# Tuning a minibinder against Dinghuibacter NusG

The target is the transcription antitermination factor NusG from Dinghuibacter, possibly just one domain of it.

Target sequence: MNLIQGSGGAWYALYTRPRSEKKAAATLSARGITVYCPIQKVRKRWHDRYKIVEEPVFRSYVFVRIRPEERSAVLSDNNIITFVLHCGKPAVIQDREMEGVRTFLETYQDWELRVETNDRVRIDEGPFADYTGIIVRKTKKKASIRLELLNAYLVAEFNDTQYSKV

The binder is a 75-residue miniprotein whose four strands face a patch of NusG strands and loops.

Starting binder: MKKEIKEILKVAEKVESSKSNGIQQLEFELENGTEFTFLFAKSSGKAFVDIDIDGEYFPFEIEIKEFIEILKKLQ

Predicted starting complex, target first:
């Protein structure tokens, strides 16, 4: 799908206070701001057992699509620290990068998702998957997409026990 | 522990002395699973911190200058 995006604003990443991503998404959305804060279910150890919790895929970040005049309204939210910056200015995220993230998360929604800033993972096997305007590297059990703004990779990893299903 | 405190102090001082209004993020996990998240924001002069101990969250914020003084005492 090819959207006309230049007339109504641009995508930005916001730093939130730790553990405030969902709250920020809710308060910004209630003010009519377009917000993207994807959530995943994670099995997390709690004392001597596990809990299923819903956590943001991008810890300490939310994404917004705003016009320049809306920047001050975003910064007035108590859950927001500031914009992610590039060369001292709020960094604009290309529409194709955001759409690539959305498509990637939808495609791998049942896989384990994480954001990696370490260059330890080299995903150079398998066919080059074409997710609109992005470069994706894929193996049998891993896929990743480059997030230039965050200088990181969004990585999906498949749990082998799901393959043994009948 | 002293190694982690030294690194936190290094990043805090870098942000405090910086000319730009950037953010520096520092995350690490101890062997027992305790996770630390630090967001040092020059623009506000604050460090935003979370400590996750076995699924219990302890968030706080503190002025970067004050945090640096505390970290120096803990070295």
């Amino acid at each position: 799908m090819n959207l006309i995006q230049g007339s109504g604003g641009a995508w930005y990443a916001l730093y939130t206070r730790p553990r405030s991503e969902k709250k920020a998404a809710a308060t910004l959305s209630a003010r009519g701001i377009t917000v993207y804060c994807p959530i995943q279910k994670v099995r997390k150890r709690w004392h001597d057992r596990y809990k299923i919790v819903e956590e943001p895929v991008f810890r300490s970040y939310v994404f917004v699509r705003i016009r320049p005049e809306e920047r001050s309204a975003v910064l007035s939210d108590n859950n927001i620290i500031t914009f992610v910056l590039h060369c001292g200015k709020p960094a604009v995220i290309q529409d194709r990068e955001m759409e690539g993230v959305r498509t990637f998360l939808e495609t791998y929604q049942d896989w384990e998702l994480r954001v990696e800033t370490n260059d330890r993972v080299r995903i150079d096997e398998g066919p080059f998957a074409d997710y609109t305007g992005i470069i994706v590297r894929k193996t049998k059990k891993k896929a990743s997409i480059r997030l230039e703004l965050l200088n990181a990779y969004l990585v999906a990893e498949f749990n082998d026990t799901q393959y043994s299903k009948v | 522990m002293k190694k982690e405190i030294k690194e936190i102090l290094k990043v805090a001082e870098k942000v405090e002395s910086s000319k730009s209004n950037g953010i520096q993020q520092l995350e690490f996990e101890l062997e027992n699973g305790t996770e630390f998240t630090f967001l040092f924001a020059k623009s506000s002069g604050k460090a935003f911190v979370d400590i996750d101990i076995d699924g219990e969250y302890f968030p706080f914020e503190i002025e970067i200058k004050e945090f640096i003084e505390i970290l120096k005492k803990l070295q």

That patch includes the target's Tyr15 to Arg19, Lys44 to His47, Arg59 to Tyr61, Ile81, Thr82 and Leu85. All structures and outcomes here are computed, with each effect judged by comparing modelled interfaces, so nothing is measured. Each design is built on the current lead and compared with it, and every swap is in the binder.

## The loops and the surface around target Pro18

The first design pairs two loop swaps, p.Ser43Val and p.Asp54Glu. Ser43 has no consistent partner, while Asp54 grazes the target's Arg45, Trp46 and His47. The pair is expected to reduce affinity. The model cannot place this binder reliably, and neither swap can be singled out.

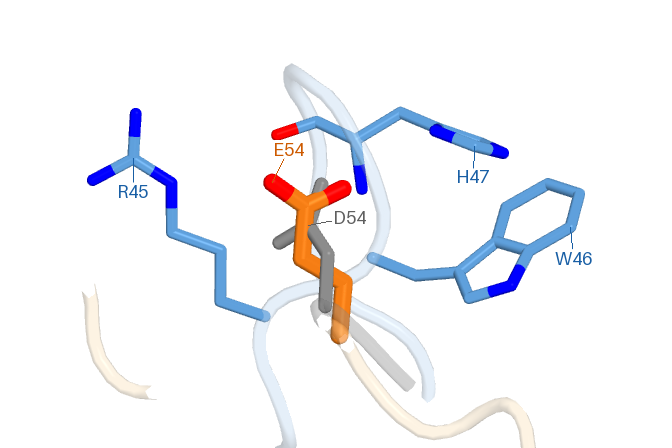
p.Asp54Glu overlaid on the earlier pose near target Arg45, Trp46 and His47, with the old side chain gray, the new one orange and the target blue. Throughout, dashed lines are the polar contacts of just the one model drawn; the text counts only contacts that most of the models share.

Next come p.Phe48Ala and p.Tyr57His. Phe48, in strand 3, rests against the target's Arg17, Pro18 and Ile81, and Tyr57, in strand 4, lies along target Arg19 and hydrogen-bonds to it. This design is inferior by the score, with an uncertain pose. Losing the phenyl ring probably leaves a gap, though the histidine may also contribute.

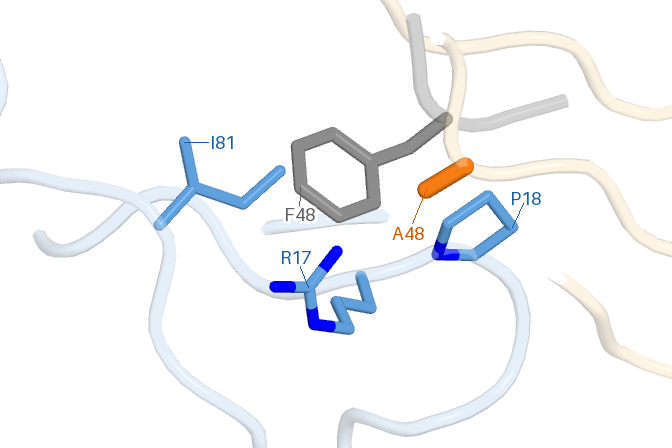
p.Phe48Ala beside target Arg17, Pro18 and Ile81.

Another pair is p.Leu39Phe with p.Val49Tyr. Leu39, in strand 2, sits against the target's Pro18 and Ile81, while Val49 only brushes Pro18. The combination comes out behind in the prediction. No dependable pose emerges, and either added ring could be crowding the interface or the fold.

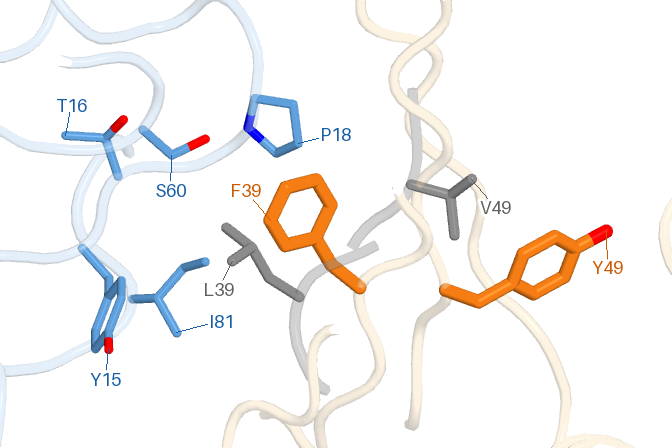
p.Leu39Phe and p.Val49Tyr overlaid on the earlier pose near target Tyr15, Pro18 and Ile81.

On its own, p.Leu39Ala shortens that same side chain facing target Pro18 and Ile81. Affinity is expected to fall, and the docking is again unresolved. A methyl group is probably too short to fill the space leucine occupies.

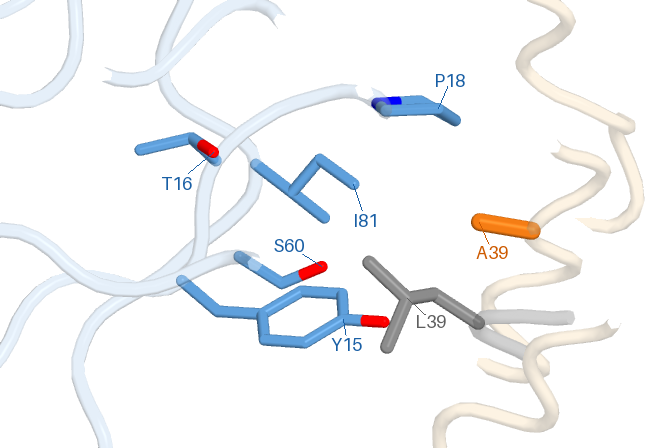
p.Leu39Ala near target Tyr15, Pro18 and Ile81.

## Strand 1 and the edges of the site

In strand 1, p.Ile23Val trims a methyl group from a residue lying against target Tyr15. The design is superior by the score and becomes the current lead. Valine keeps the Tyr15 contact and, like isoleucine, is β-branched and suited to a strand. The contacts do not explain the gain.

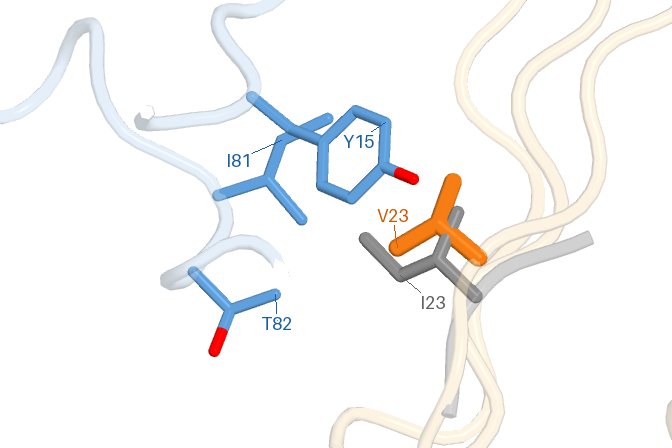
p.Ile23Val beside target Tyr15, Ile81 and Thr82.

The swap p.Gly45Gln adds a side chain in strand 3, where glycine makes no lasting contact with NusG. It comes out far behind in the prediction, without a trustworthy pose. The binder may need glycine's small size or backbone freedom here to hold its shape.

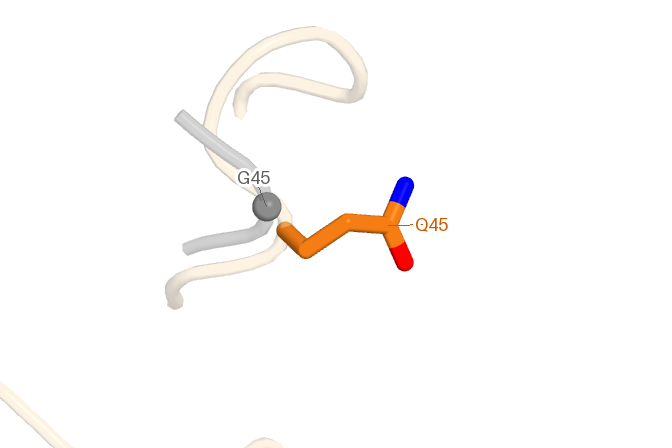
p.Gly45Gln, with no target residue close enough to draw.

With p.Gly22Tyr, a ring replaces a loop glycine that just reaches target Leu85. This is expected to reduce affinity sharply. The model finds no convincing arrangement, perhaps because a bulky, rigid ring fits poorly at this edge.

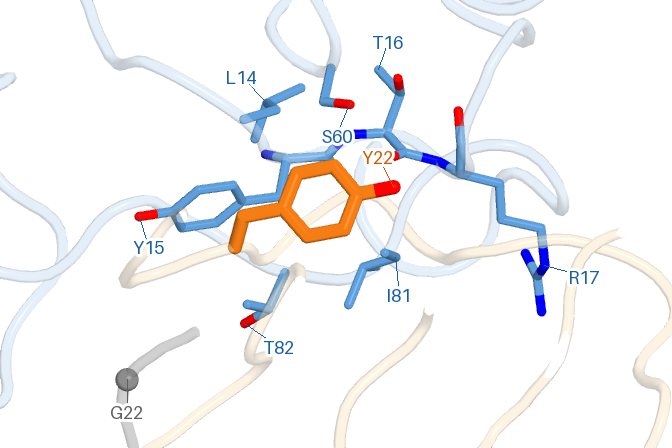
p.Gly22Tyr overlaid on the earlier pose near target Tyr15, Ile81 and Thr82.

Back in strand 1, p.Gln25Lys changes a residue in slight contact with the target's Arg59 and Ser60. The prediction puts it ahead, so it is carried forward. Lys25 hydrogen-bonds to the Arg59 backbone, presumably through a carbonyl oxygen. That seems to outweigh the loss of a hydrogen bond from binder Asp54 to target His47.

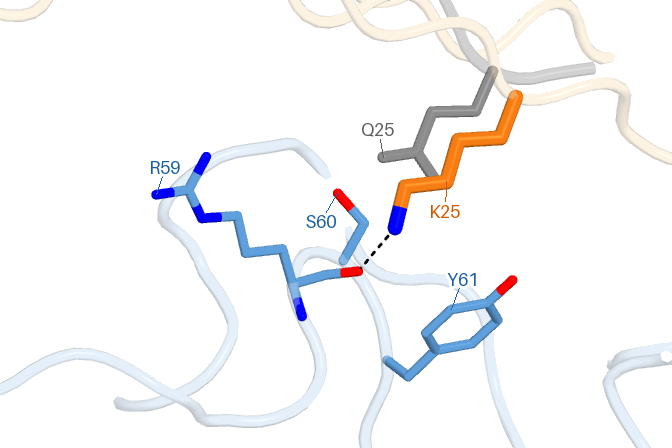
p.Gln25Lys beside target Arg59, Ser60 and Tyr61.

In strand 4, p.Glu56His replaces an acid that has no regular target partner in the current lead. The result is far inferior by the score, and its placement is unreliable. Contacts offer no explanation, though negative charge may help near such a basic surface.

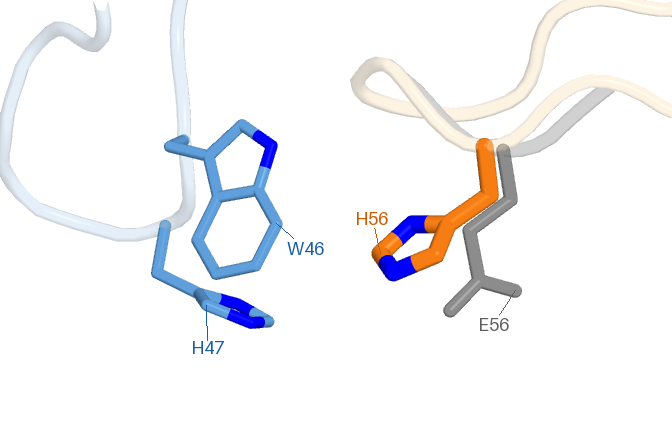
p.Glu56His near target Trp46 and His47.

The loop swap p.Asn32Asp adds a charge at a position that does not engage NusG. The prediction is essentially unchanged, and Asn32 stays. Aspartate finds no partner either, so the charge probably sits too far away to matter.

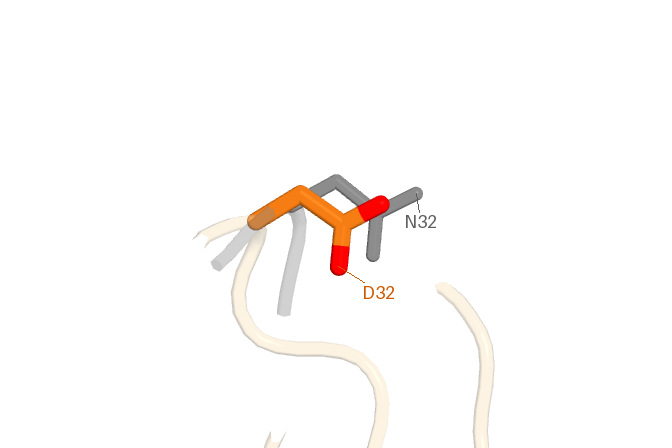
p.Asn32Asp, with no target residue within drawing range.

Then p.Lys25Arg replaces the lysine bonded to the backbone of target Arg59. It is expected to reduce affinity, so lysine stays. The hydrogen bond disappears, and the new guanidinium sits close to the positive charge of Arg59. Both residues are cations, so the difference likely lies in where each puts its charge.

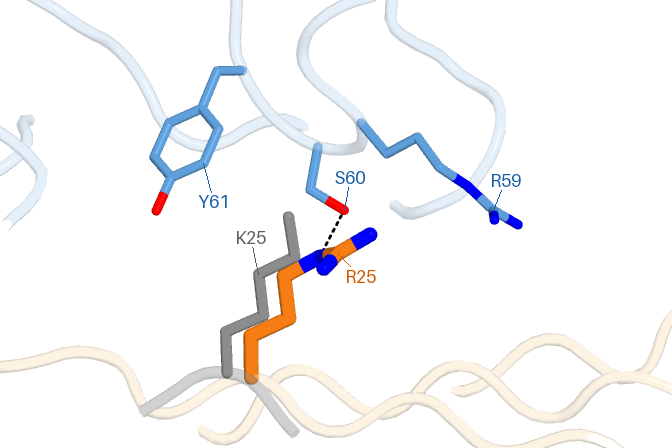
p.Lys25Arg beside target Arg59, Ser60 and Tyr61.

## The strands facing target Arg17, Pro18 and Arg19

One design combines p.Phe48Tyr and p.Tyr57Pro. Phe48 covers the target's Arg17, Pro18 and Ile81, while Tyr57 now leans on target Arg19 and hydrogen-bonds to target Glu55. The pair is expected to enhance affinity, and both swaps join the current lead. Tyr48 keeps the same partners, Pro57 still meets Arg19 but loses the Glu55 bond, and binder Glu56 gains a hydrogen bond to target Trp46. Proline may reposition its neighbor, but the credit cannot be divided between the swaps.

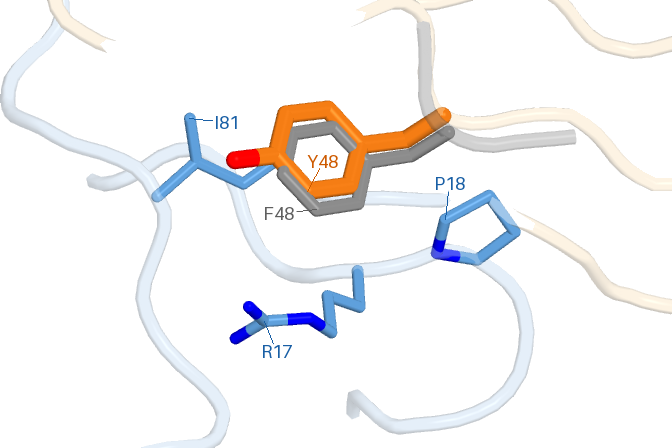
p.Phe48Tyr against target Arg17, Pro18 and Ile81.

Further along strand 4, p.Glu61Asn neutralizes the residue that forms a salt bridge with target Arg17. This design falls far behind in the prediction and has no settled pose. Asparagine is shorter and uncharged, so it probably cannot replace that ion pair.

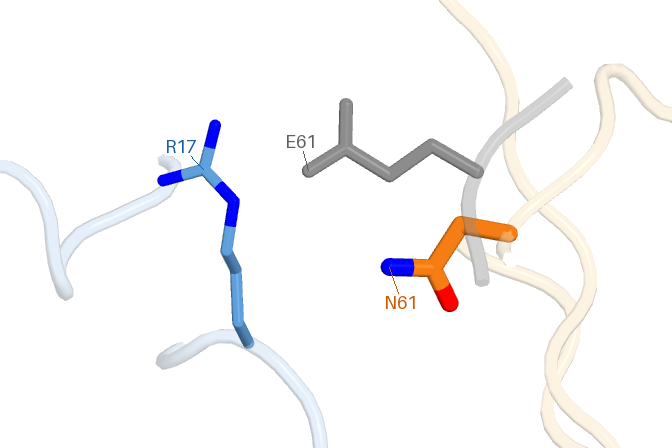
p.Glu61Asn overlaid on the earlier pose beside target Arg17.

The swap p.Tyr48Lys exchanges the ring over target Arg17, Pro18 and Ile81 for a flexible cation. A large drop in affinity is expected, and the model cannot dock the binder with any certainty. Lysine likely gives up the flat packing surface while bringing positive charge toward Arg17.

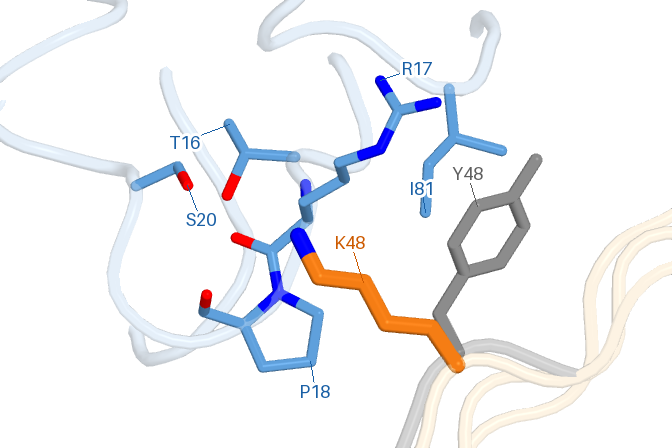
p.Tyr48Lys overlaid on the earlier pose near target Arg17, Pro18 and Ile81.

In strand 2, p.Thr37Leu replaces a small polar residue that skims target Ser60. By the score it is superior, and it becomes the current lead. Leu37 reaches target Pro18, and binder Lys25 gains a hydrogen bond to Ser60. The longer nonpolar side chain plausibly extends the hydrophobic cover around the proline.

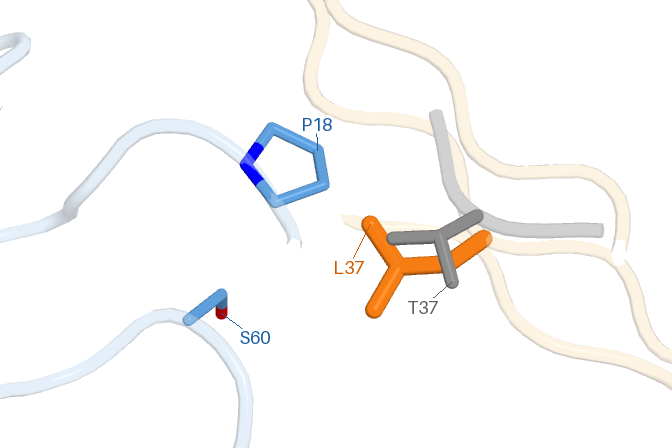
p.Thr37Leu beside target Pro18 and Ser60.

With p.Asp52Glu, a strand 3 acid currently paired with target Arg19 grows by a methylene. Predicted affinity holds level, and Asp52 is retained. Glu52 forms salt bridges with the target's Arg19 and Lys44 but also approaches target Glu55, so added attraction and repulsion may cancel.

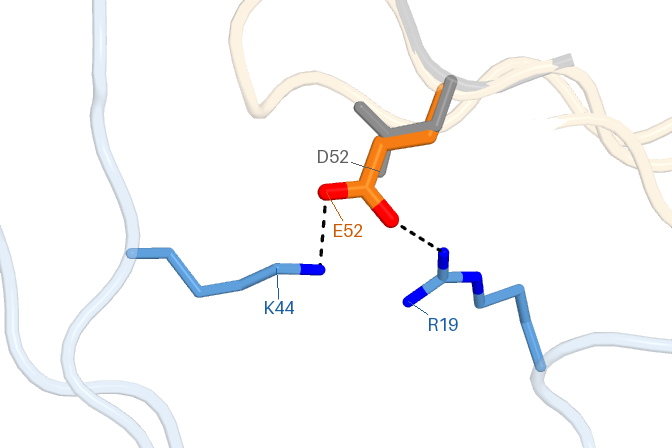
p.Asp52Glu beside target Arg19 and Lys44.

## The rim by target Leu85 and the sheet by Arg19

The swap p.Gly22Glu revisits the loop glycine at the fringe of target Leu85. It comes out about even in the prediction and is not kept. Glu22 settles against Leu85 without evident benefit. Glycine is thus not essential here, and a flexible side chain seems easier to accommodate than tyrosine.

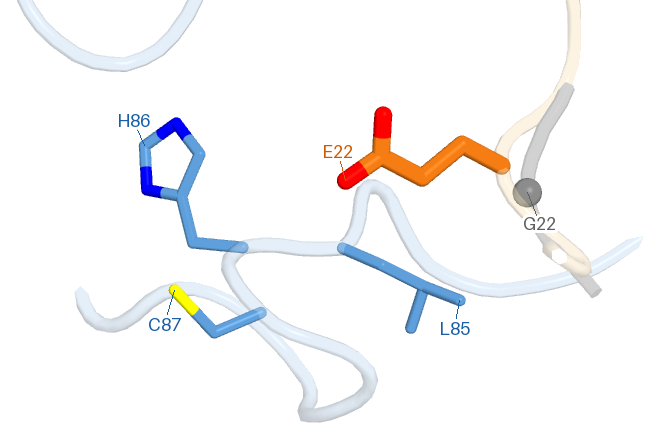
p.Gly22Glu near target Leu85, His86 and Cys87.

In strand 3, p.Asp50Leu replaces an acid that lies against the target's Pro18 and Arg19 and forms a salt bridge with the latter. The design is far inferior by the score. Leu50 still touches both residues, but the salt bridge is gone, suggesting that nonpolar contact cannot make up for the charge.

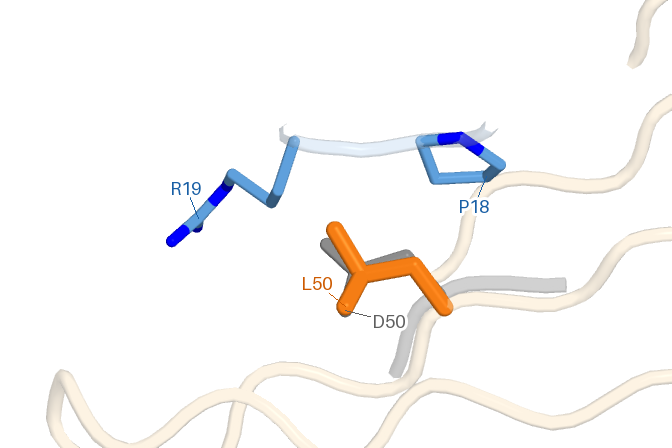
p.Asp50Leu against target Pro18 and Arg19.

## The whole interface

The best design overall carries p.Ile23Val, p.Gln25Lys, p.Thr37Leu, p.Phe48Tyr and p.Tyr57Pro. It comes out far ahead of the start in the prediction, with a confidently modelled interface.

Final binder: MKKEIKEILKVAEKVESSKSNGVQKLEFELENGTEFLFLFAKSSGKAYVDIDIDGEPFPFEIEIKEFIEILKKLQ

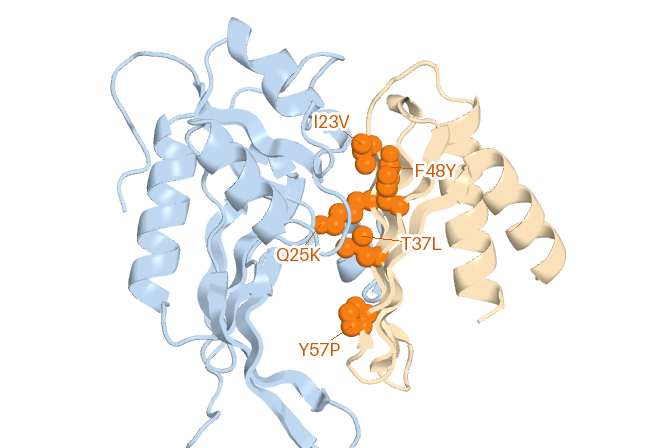
The final complex, with the target pale blue, the binder pale orange and the side chains that differ from the start as orange spheres.

For this target, the predictions favor a nonpolar center around Pro18, supplied by leucines at binder positions 37 and 39 and an aromatic ring at 48 that also covers target Arg17 and Ile81. Beside it, binder Val23 suits target Tyr15, and Pro57, tested only alongside Tyr48, rests on target Arg19.

Around that center, they favor acids facing the target's arginines: Glu61 for Arg17, Asp50 and either acid at 52 for Arg19, and the unvaried Glu27 and Glu35 for Arg59. Binder Lys25 hydrogen-bonds to the target's Arg59 backbone and Ser60, while binder Asp54 and Glu56 reach target His47 and Trp46.

In the binder, the predictions argue against removing the charge at 50, 56 or 61, shrinking Leu39, and placing lysine at 48, arginine at 25, tyrosine at 22 or glutamine at 45.